Interviewer: The target is a DUF1810 domain-containing protein from Pelagerythrobacter marinus, with this sequence: MTGQDPHGLCRFLRAQGCIYDTAVERLRRGTCHADWTHAIFPPLAGLSRDETTERFALRSIDEAAAYLEHAVLGARYRRCVGELAPHLAKPPYCLFGPCDTMRLWSSLTLFEAVEPAPAFTAVLDAWFAGRREERTLERLGRTAPHGGPGNRSGPGRHR

The starting design is an 87-residue minibinder: QKKLSKEERKELREKIKKLEEIAKAVIEGKGDLKDSVRLFSRVVNYFYGNDEDGEDDFIDFFKDDPSSFITFVELFYDFLKRQLRRQ

Here is the predicted structure of the unmutated complex.
């Protein structure tokens, strides 16, 4: 039945079926993290050695586009990203561990490349200094869409 | 806005200084990047206590990508500096 689901998107529906409502609630409260981030915020494949992350990774921009156009999965992705908006004045570490924060960055970079959206850009601006995740862009054959970060005082800036 | 105790402000200043040291070490190519990533994770955990299971994946991601790691350090550094100024 690959012709009906050529990208195997049903794996996300199965993974989300028992956890989606919990994920939305925890994102809304700003108190969540955990094992389901790879199923809710999938990144592009090839970025992680973790087998579960790679099982739920999207293998191409075409697969990511199909994911966003999917009536259920696309709506769920946009809803989950939307629940981040009230929390953008805090660091992402209030919601996610460092690894899940990295996965979110990669996922937003991927889906923004598919479909620019204010909600995706807002998170990238607030939590990632407007930077896109470079390994994702490189695998998509793209350059970083946002220019330099501007002047900042801080320990890691170009000096 | 949440107000910090004198002890909490002292700890905040110490952690900000540690982030400066981490970023400087990475920029200058000093020490093992993996250790710097681990130290950063511990600073995050001090404030936000989190899932220890994610630390190894975080280290693995950044051990070959110091530029992205420096970005994460700078973002957290800027956030902590803003918190300190609000006190």
């Amino acid at each position: 039945m690959t012709g009906q689901d050529p990208h195997g998107l049903c794996r996300f529906l199965r993974a989300q079926g028992c956890i989606y409502d919990t994920a939305v609630e925890r994102l809304r409260r700003g108190t969540c993290h955990a094992d389901w981030t790879h199923a809710i915020f999938p990144p592009l494949a090839g970025l992680s050695r973790d087998e579960t992350t790679e099982r739920f990774a999207l293998r191409s921009i075409d697969e990511a586009a199909a994911y966003l156009e999917h009536a259920v999965l696309g709506a769920r992705y946009r809803r989950c990203v939307g629940e981040l908006a009230p929390h953008l004045a805090k660091p992402p570490y209030c919601l996610f561990g460092p690894c899940d924060t990295m996965r979110l960055w990669s996922s937003l970079t991927l889906f923004e490349a598919v479909e620019p959206a204010p909600a995706f850009t807002a998170v990238l601006d607030a939590w990632f200094a407007g930077r896109r995740e470079e390994r994702t862009l490189e695998r998509l054959g793209r350059t970083a869409p946002h220019g330099g970060p501007g002047n900042r005082s801080g320990p890691g800036r170009h000096r | 806005q949440k107000k910090l105790s004198k002890e909490e402000r002292k700890e905040l200043r110490e952690k900000i200084k540690k982030l400066e040291e981490i970023a400087k070490a990475v920029i200058e190519g000093k020490g093992d990047l993996k250790d710097s990533v681990r130290l950063f994770s511990r600073v995050v955990n001090y404030f936000y206590g989190n899932d220890e299971d994610g630390e190894d994946d975080f280290i693995d991601f950044f051990k070959d990508d110091p530029s992205s790691f420096i970005t994460f350090v700078e973002l957290f550094y800027d956030f902590l500096k803003r918190q300190l100024r609000r006190q």

Where does it sit?

Designer: Its second, third and fourth helices cover a largely hydrophobic patch formed by target Tyr93, Pro98, Met102, Trp105 and Phe128, with Arg49, Arg103 and Arg131 nearby. None of these binders has been made or tested, so all structures and outcomes are predictions.

Interviewer: The first trial changes binder phenylalanine 40 to tryptophan and phenylalanine 72 to tyrosine. Is predicted binding stronger or weaker?

Designer: Much weaker. Binder Phe40, in helix 2, only grazes target Tyr93, while Phe72, in helix 4, rests against target Thr101, Met102, Trp105 and Phe128. The variant has no reliable placement. A hydroxyl may suit that greasy patch poorly, but either replacement could be responsible.

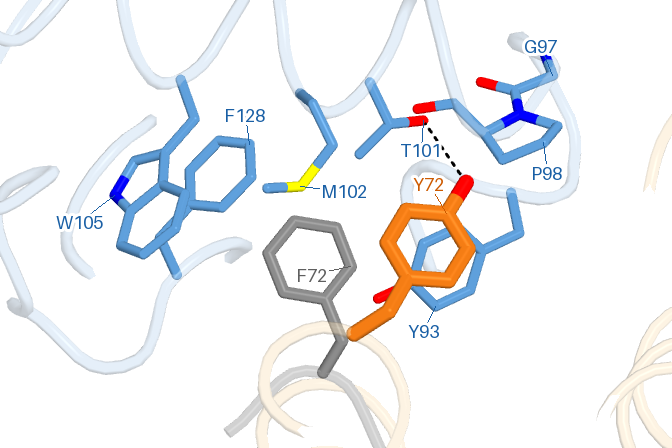
Phenylalanine 72 to tyrosine, with the old side chain gray, the new one orange, and target residues including Met102, Trp105 and Phe128 blue. Only one of the repeated predictions is pictured each time, with dashes for its possible hydrogen bonds; the text counts only contacts that most of the models share.

Interviewer: Does leucine 75 to lysine, in helix 4, impair binding?

Designer: No, predicted binding improves greatly, and this becomes the working design. The leucine lies against target Phe128 and Ala129. The lysine instead touches target Trp127 and hydrogen-bonds to the Ala126 backbone, plausibly because its long carbon chain can pack while its amine reaches a carbonyl. The binder also shifts, and its Ser68 gains a hydrogen bond to target Arg131, so the benefit may be partly indirect.

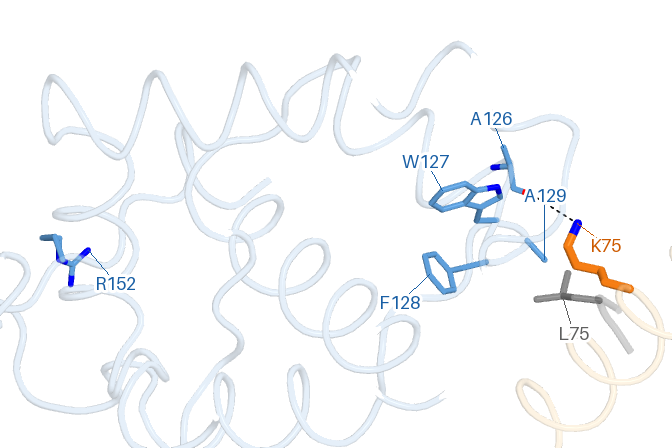
Leucine 75 to lysine, beside target Ala126, Trp127, Phe128 and Ala129.

Interviewer: Which way does affinity move with aspartate 60 to glutamine, in helix 3?

Designer: Sharply downward, in the prediction. Binder Asp60 forms a salt bridge with target Arg49, and the variant finds no convincing fit. Glutamine is polar but neutral, which suggests that the charge matters here.

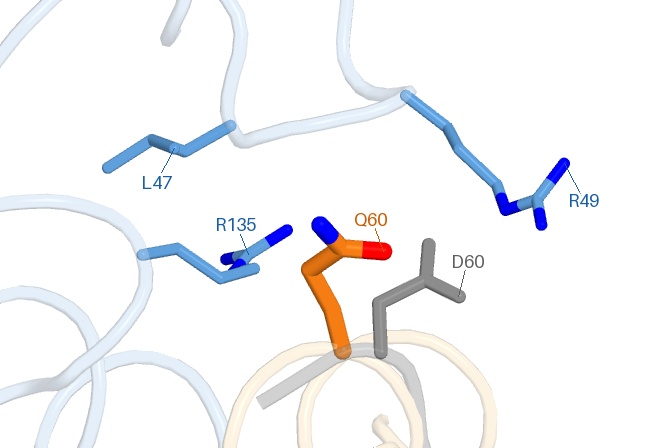
Aspartate 60 to glutamine, overlaid on the earlier pose near target Leu47, Arg49 and Arg135.

Interviewer: What's the verdict on phenylalanine 76 to glutamine, in helix 4?

Designer: Unfavorable, with far weaker predicted binding. The phenylalanine meets target Tyr93, and without it the binder's position becomes uncertain. A polar amide is probably a poor substitute for one ring packing against another.

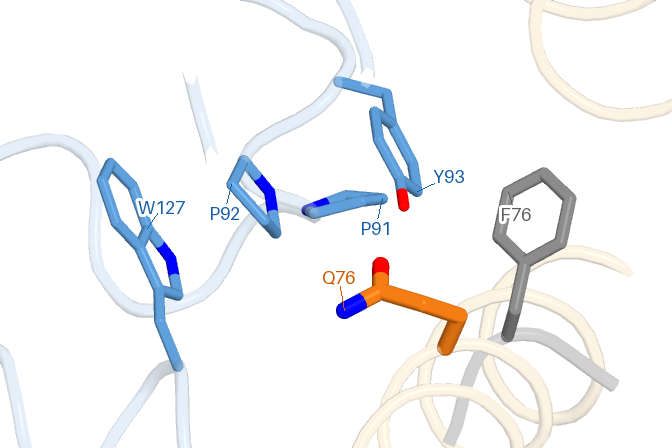
Phenylalanine 76 to glutamine, beside target Pro91, Pro92, Tyr93 and Trp127.

Interviewer: True or false: phenylalanine 72 to leucine, with phenylalanine 79 to asparagine, strengthens binding.

Designer: False; computed binding gets much weaker. In helix 4, binder Phe72 covers target Met102, Trp105 and Phe128, and binder Phe79 covers target Pro91. No dependable complex emerges afterward. Both replacements remove aromatic surface, a likely cost, though their effects can't be separated.

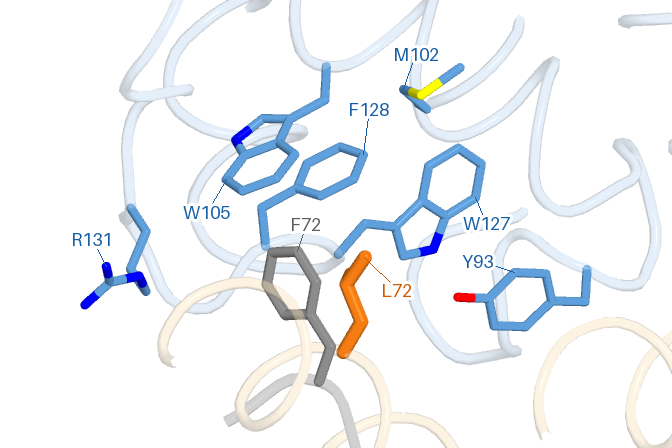
Phenylalanine 72 to leucine, among target Met102, Trp105 and Phe128.

Interviewer: Would tyrosine 48 to tryptophan, with phenylalanine 79 to glutamate, make it bind any differently from the working design?

Designer: Yes, it is predicted to bind far more weakly. Binder Tyr48, in helix 2, sits against target Tyr93 and Cys94, and the variant cannot be placed with confidence. Tryptophan may be too bulky there, or glutamate may be a poor partner for the target's nonpolar Pro91.

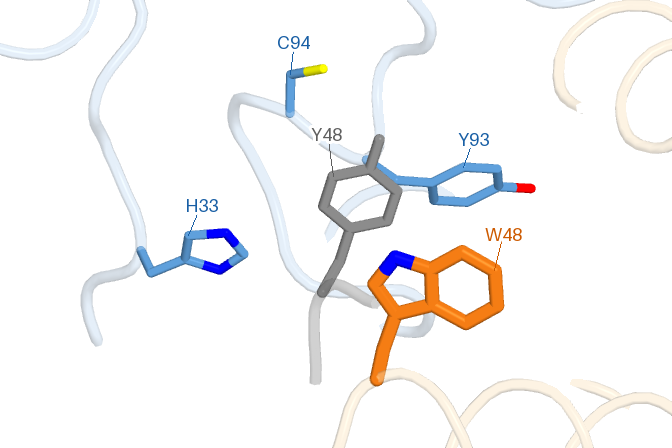
Tyrosine 48 to tryptophan, overlaid on the earlier pose near target His33, Tyr93 and Cys94.

Interviewer: Pick the word for tyrosine 48 to histidine alone: stronger or weaker?

Designer: Weaker, by a large predicted margin. The histidine trades the old packing for contacts with target His33, Leu95, Phe96 and Gly97, and hydrogen-bonds to the target backbone. But the binder moves, losing its Asp60 bridge to target Arg49 and the packing of its Ser68 and Phe72 against target Trp105. Those losses may outweigh the local gains.

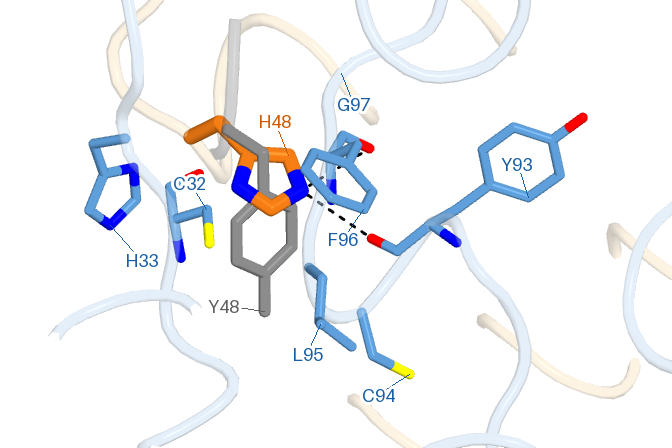
Tyrosine 48 to histidine, with the old binder overlaid on the new pose near target His33, Tyr93 and Phe96.

Interviewer: Does phenylalanine 40 to leucine, with phenylalanine 58 to tryptophan, impair binding?

Designer: Yes, modelled binding is badly impaired. Binder Phe40 hardly reaches target Tyr93, but Phe58, in helix 3, presses against target Pro98 and Met102. The variant's arrangement is unresolved. A larger ring might crowd that spot, though the leucine could also contribute.

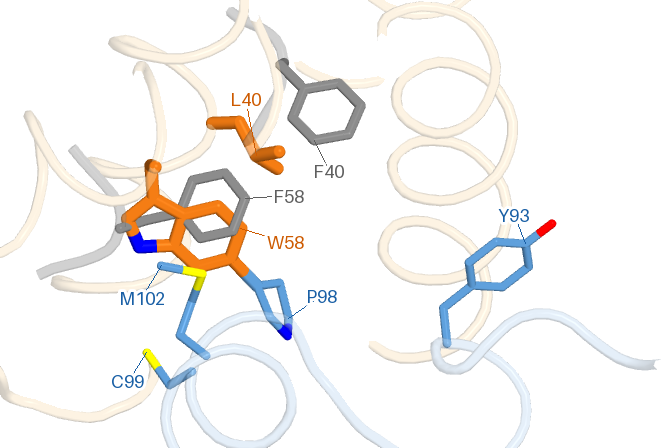
Phenylalanine 58 to tryptophan and phenylalanine 40 to leucine, with target Tyr93, Pro98, Cys99 and Met102.

Interviewer: Where does affinity go with aspartate 65 to isoleucine?

Designer: Predicted affinity falls steeply. Binder Asp65, in the loop before helix 4, touches target Glu134. Removing a like charge might seem helpful, yet no trustworthy pose results. The contacts don't explain this; perhaps the loop's shape favors aspartate over a branched hydrophobic residue.

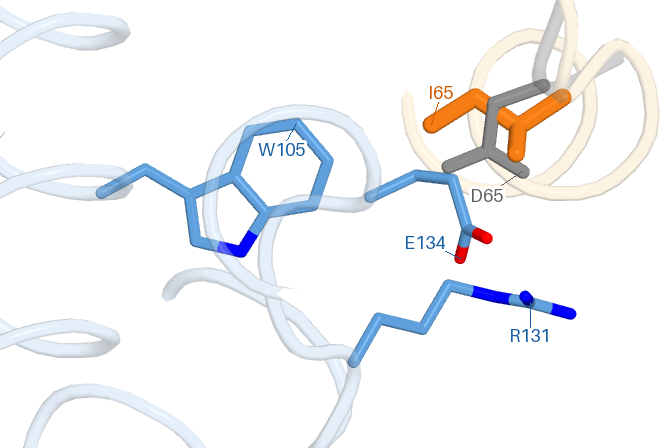
Aspartate 65 to isoleucine, overlaid on the earlier pose near target Trp105, Arg131 and Glu134.

Interviewer: What's the verdict on aspartate 56 to tryptophan, in helix 3?

Designer: Unfavorable: expected binding is much weaker. The aspartate lies against target Arg49, whereas the variant has no clear placement. A small acid presumably suits that positive neighbor better than a bulky ring does.

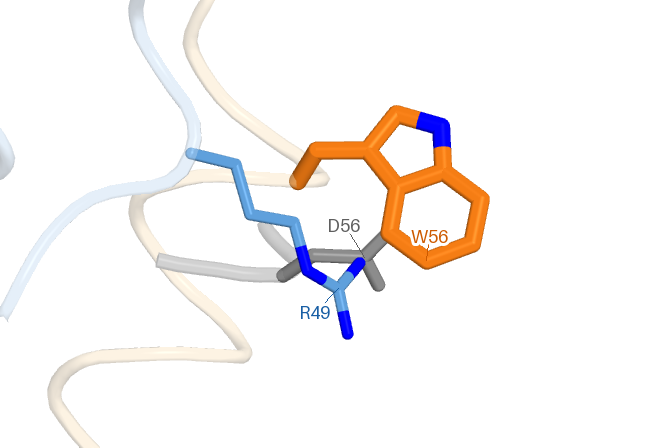
Aspartate 56 to tryptophan, beside target Arg49.

Interviewer: True or false: asparagine 45 to tyrosine, with phenylalanine 79 to glutamine, strengthens binding.

Designer: False; the prediction is far weaker binding. Binder Asn45, in helix 2, just brushes target Pro98, and the new contacts are too uncertain to describe. Losing the ring over target Pro91 may hurt, but the added tyrosine could too.

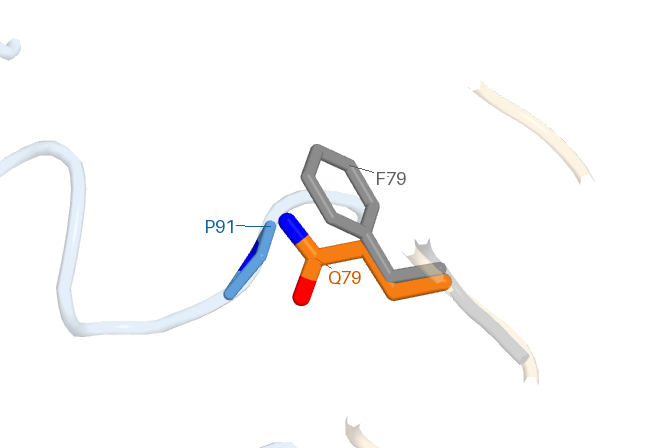
Phenylalanine 79 to glutamine, overlaid on the earlier pose beside target Pro91.

Interviewer: Would serine 41 to tyrosine, in helix 2, make it bind any differently?

Designer: Yes, much more strongly in the prediction, so it joins Lys75 in the working design. The serine has no lasting contact with the target, while the tyrosine reaches target Pro98. Aromatic rings pack well against proline, and this one probably fills unused space without sacrificing an existing contact.

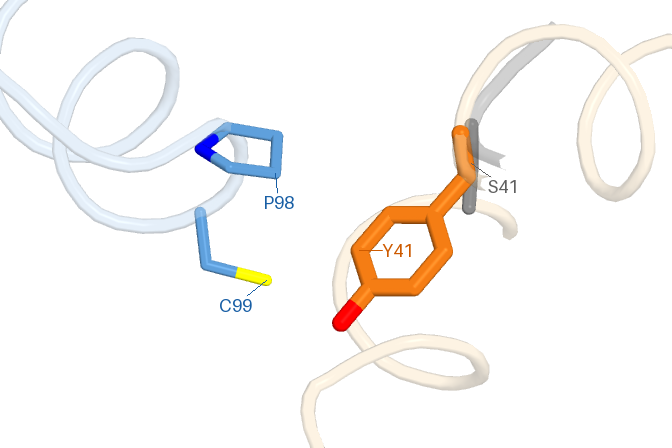
Serine 41 to tyrosine, beside target Pro98 and Cys99.

Interviewer: Valine 44 to isoleucine, with phenylalanine 62 to leucine: stronger or weaker?

Designer: Stronger, as computed, and both enter the working design. Each keeps its partners: target Tyr93 and Pro98 for position 44 in helix 2, and target Met102 and Trp105 for position 62 in helix 3. Binder Phe61 also exchanges target Arg135 for Leu47. A better hydrophobic fit is plausible, but neither replacement can take the credit alone.

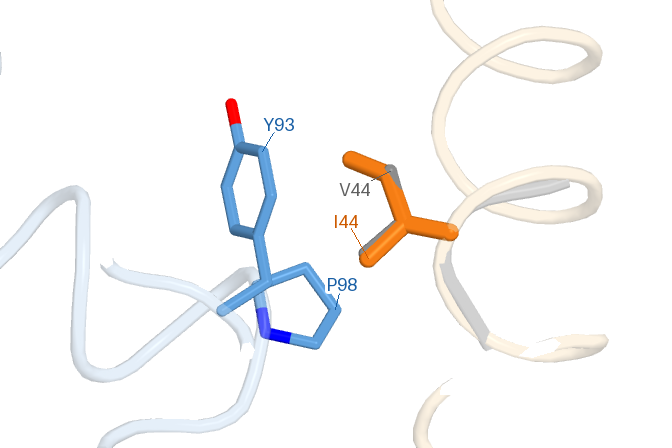
Valine 44 to isoleucine, beside target Tyr93 and Pro98.

Interviewer: Does glycine 54 to tryptophan, with aspartate 60 to arginine, impair binding?

Designer: Yes, predicted binding suffers severely. Binder Gly54, in helix 3, skims target Cys99, and binder Asp60 pairs with target Arg49. The variant yields no credible pose. Tryptophan may lack room, and arginine would turn attraction into repulsion. That fits the glutamine result at position 60, without isolating the cause.

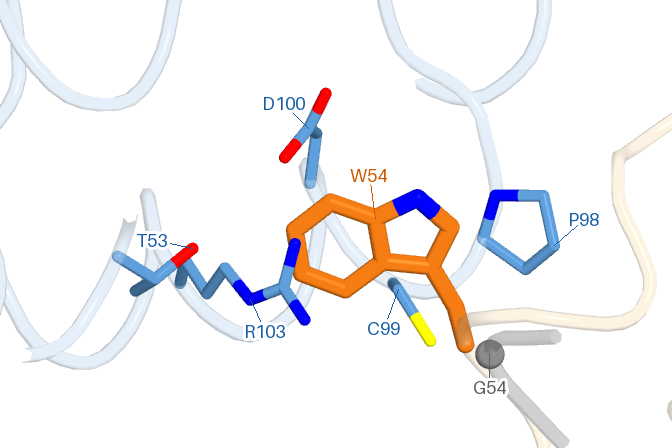
Glycine 54 to tryptophan, overlaid on the earlier pose near target Cys99, Asp100 and Arg103.

Interviewer: Which direction does affinity move with aspartate 57 to methionine, in helix 3?

Designer: Downward, by the prediction. The aspartate hydrogen-bonds to target Ser48 and the Arg49 backbone, and forms a salt bridge with target Arg103. Methionine only leans on target Cys99, which apparently doesn't repay the loss of that polar network.

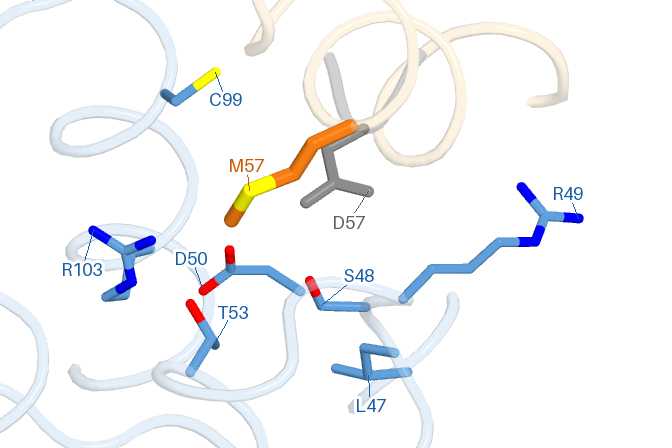
Aspartate 57 to methionine, among target Ser48, Arg49, Cys99 and Arg103.

Interviewer: And the verdict on glutamate 52 to aspartate?

Designer: Neutral. Predicted binding is about the same, so the working design keeps glutamate. In this loop between helices 2 and 3, neither acid steadily touches the target, and the charge is preserved. Binder Asn45 and Asp57 pick up contacts with target Pro98 and Cys99, respectively, to no evident benefit.

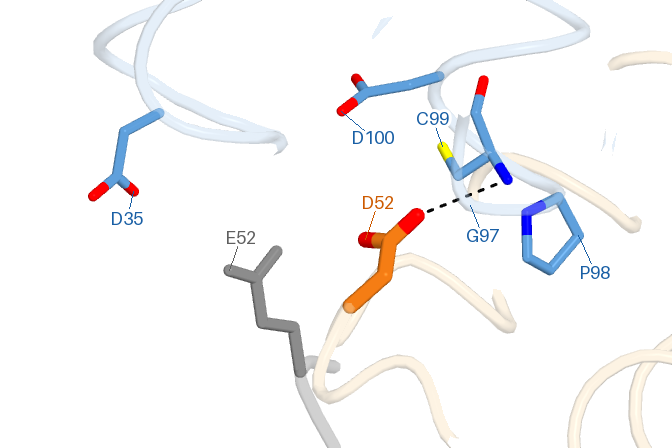
Glutamate 52 to aspartate, with target Asp35, Gly97, Cys99 and Asp100.

Interviewer: True or false: serine 67 to glutamate, with phenylalanine 79 to tyrosine, strengthens binding.

Designer: False; modelled binding is essentially unchanged, and neither helix 4 replacement is kept. The serine scarcely meets target Arg131, whereas glutamate forms a salt bridge with it, but binder Thr71 loses its contact with that arginine. Tyrosine covers target Pro91 as phenylalanine does. The changes may offset each other, or each may simply matter little.

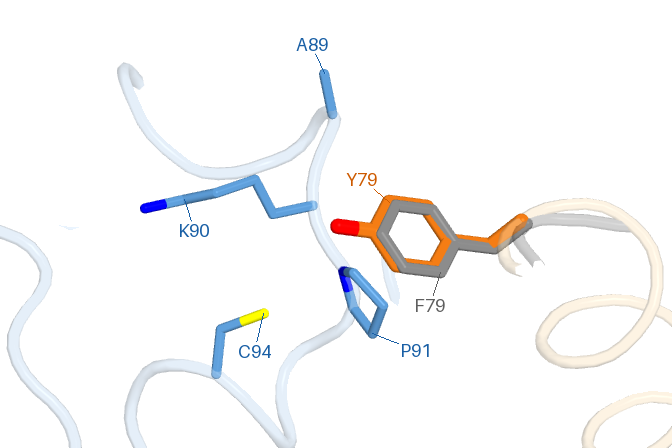
Phenylalanine 79 to tyrosine, near target Lys90, Pro91 and Cys94.

Interviewer: Would isoleucine 22 to methionine, with asparagine 50 to tyrosine, make it bind any differently?

Designer: Yes, far more weakly, according to the prediction. Position 22, in helix 1, has no steady target contact either way. Binder Asn50, in a loop, only grazes target Gly97, while tyrosine lies against target His33, Tyr93, Phe96 and Gly97 and hydrogen-bonds to the backbone there. Meanwhile binder Phe61 swaps target Leu47 and Arg103 for Trp105 and Arg135, and binder Leu62 loses target Met102. That rearrangement may be the cost, or methionine may disturb the binder's own packing.

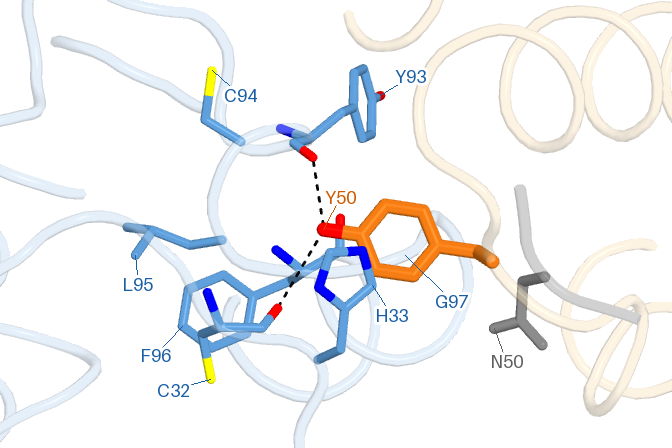
Asparagine 50 to tyrosine, beside target His33, Tyr93, Phe96 and Gly97.

Interviewer: Which design comes out best overall?

Designer: The one combining leucine 75 to lysine, serine 41 to tyrosine, valine 44 to isoleucine and phenylalanine 62 to leucine. It is predicted to bind far better than the start, with a confidently modelled interface. Its sequence is: QKKLSKEERKELREKIKKLEEIAKAVIEGKGDLKDSVRLFYRVINYFYGNDEDGEDDFIDFLKDDPSSFITFVEKFYDFLKRQLRRQ

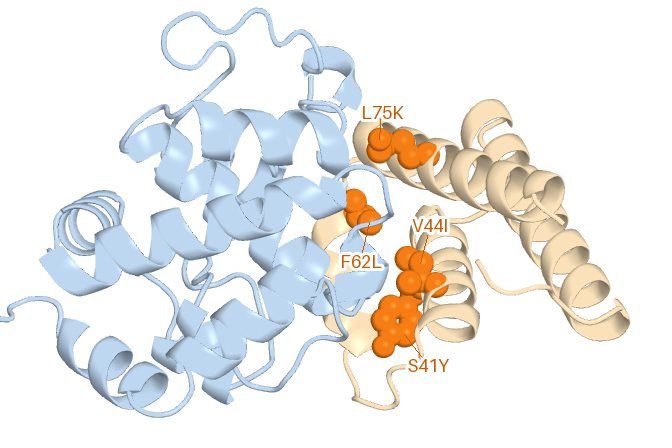
The whole final complex, with the target pale blue, the binder pale orange, and side chains that differ from the start as orange spheres.

Interviewer: So what does this target want from a binder?

Designer: The predictions favor a closely fitted hydrophobic center. Binder Tyr41, Ile44 and Phe58 surround target Pro98, while binder Tyr48 and Phe76 meet target Tyr93. Binder Phe61, Leu62 and Phe72 cover target Met102, the latter two also reaching Trp105. An aromatic ring at binder position 79 appears to suit target Pro91.

Around that center, they favor acids at binder positions 56, 57 and 60, facing target Arg49 and Arg103, a lysine at 75 that reaches the backbone of target Ala126, and keeping the binder's loop Asp65. They argue against removing those acids or making the contact rings into small polar groups and, less certainly because the replacements come paired, against tryptophan at 48, 54 or 58. Extra contacts look most promising when they leave the rest of the interface in place: both variants that reach target His33 disturb central packing and are predicted to bind much more weakly.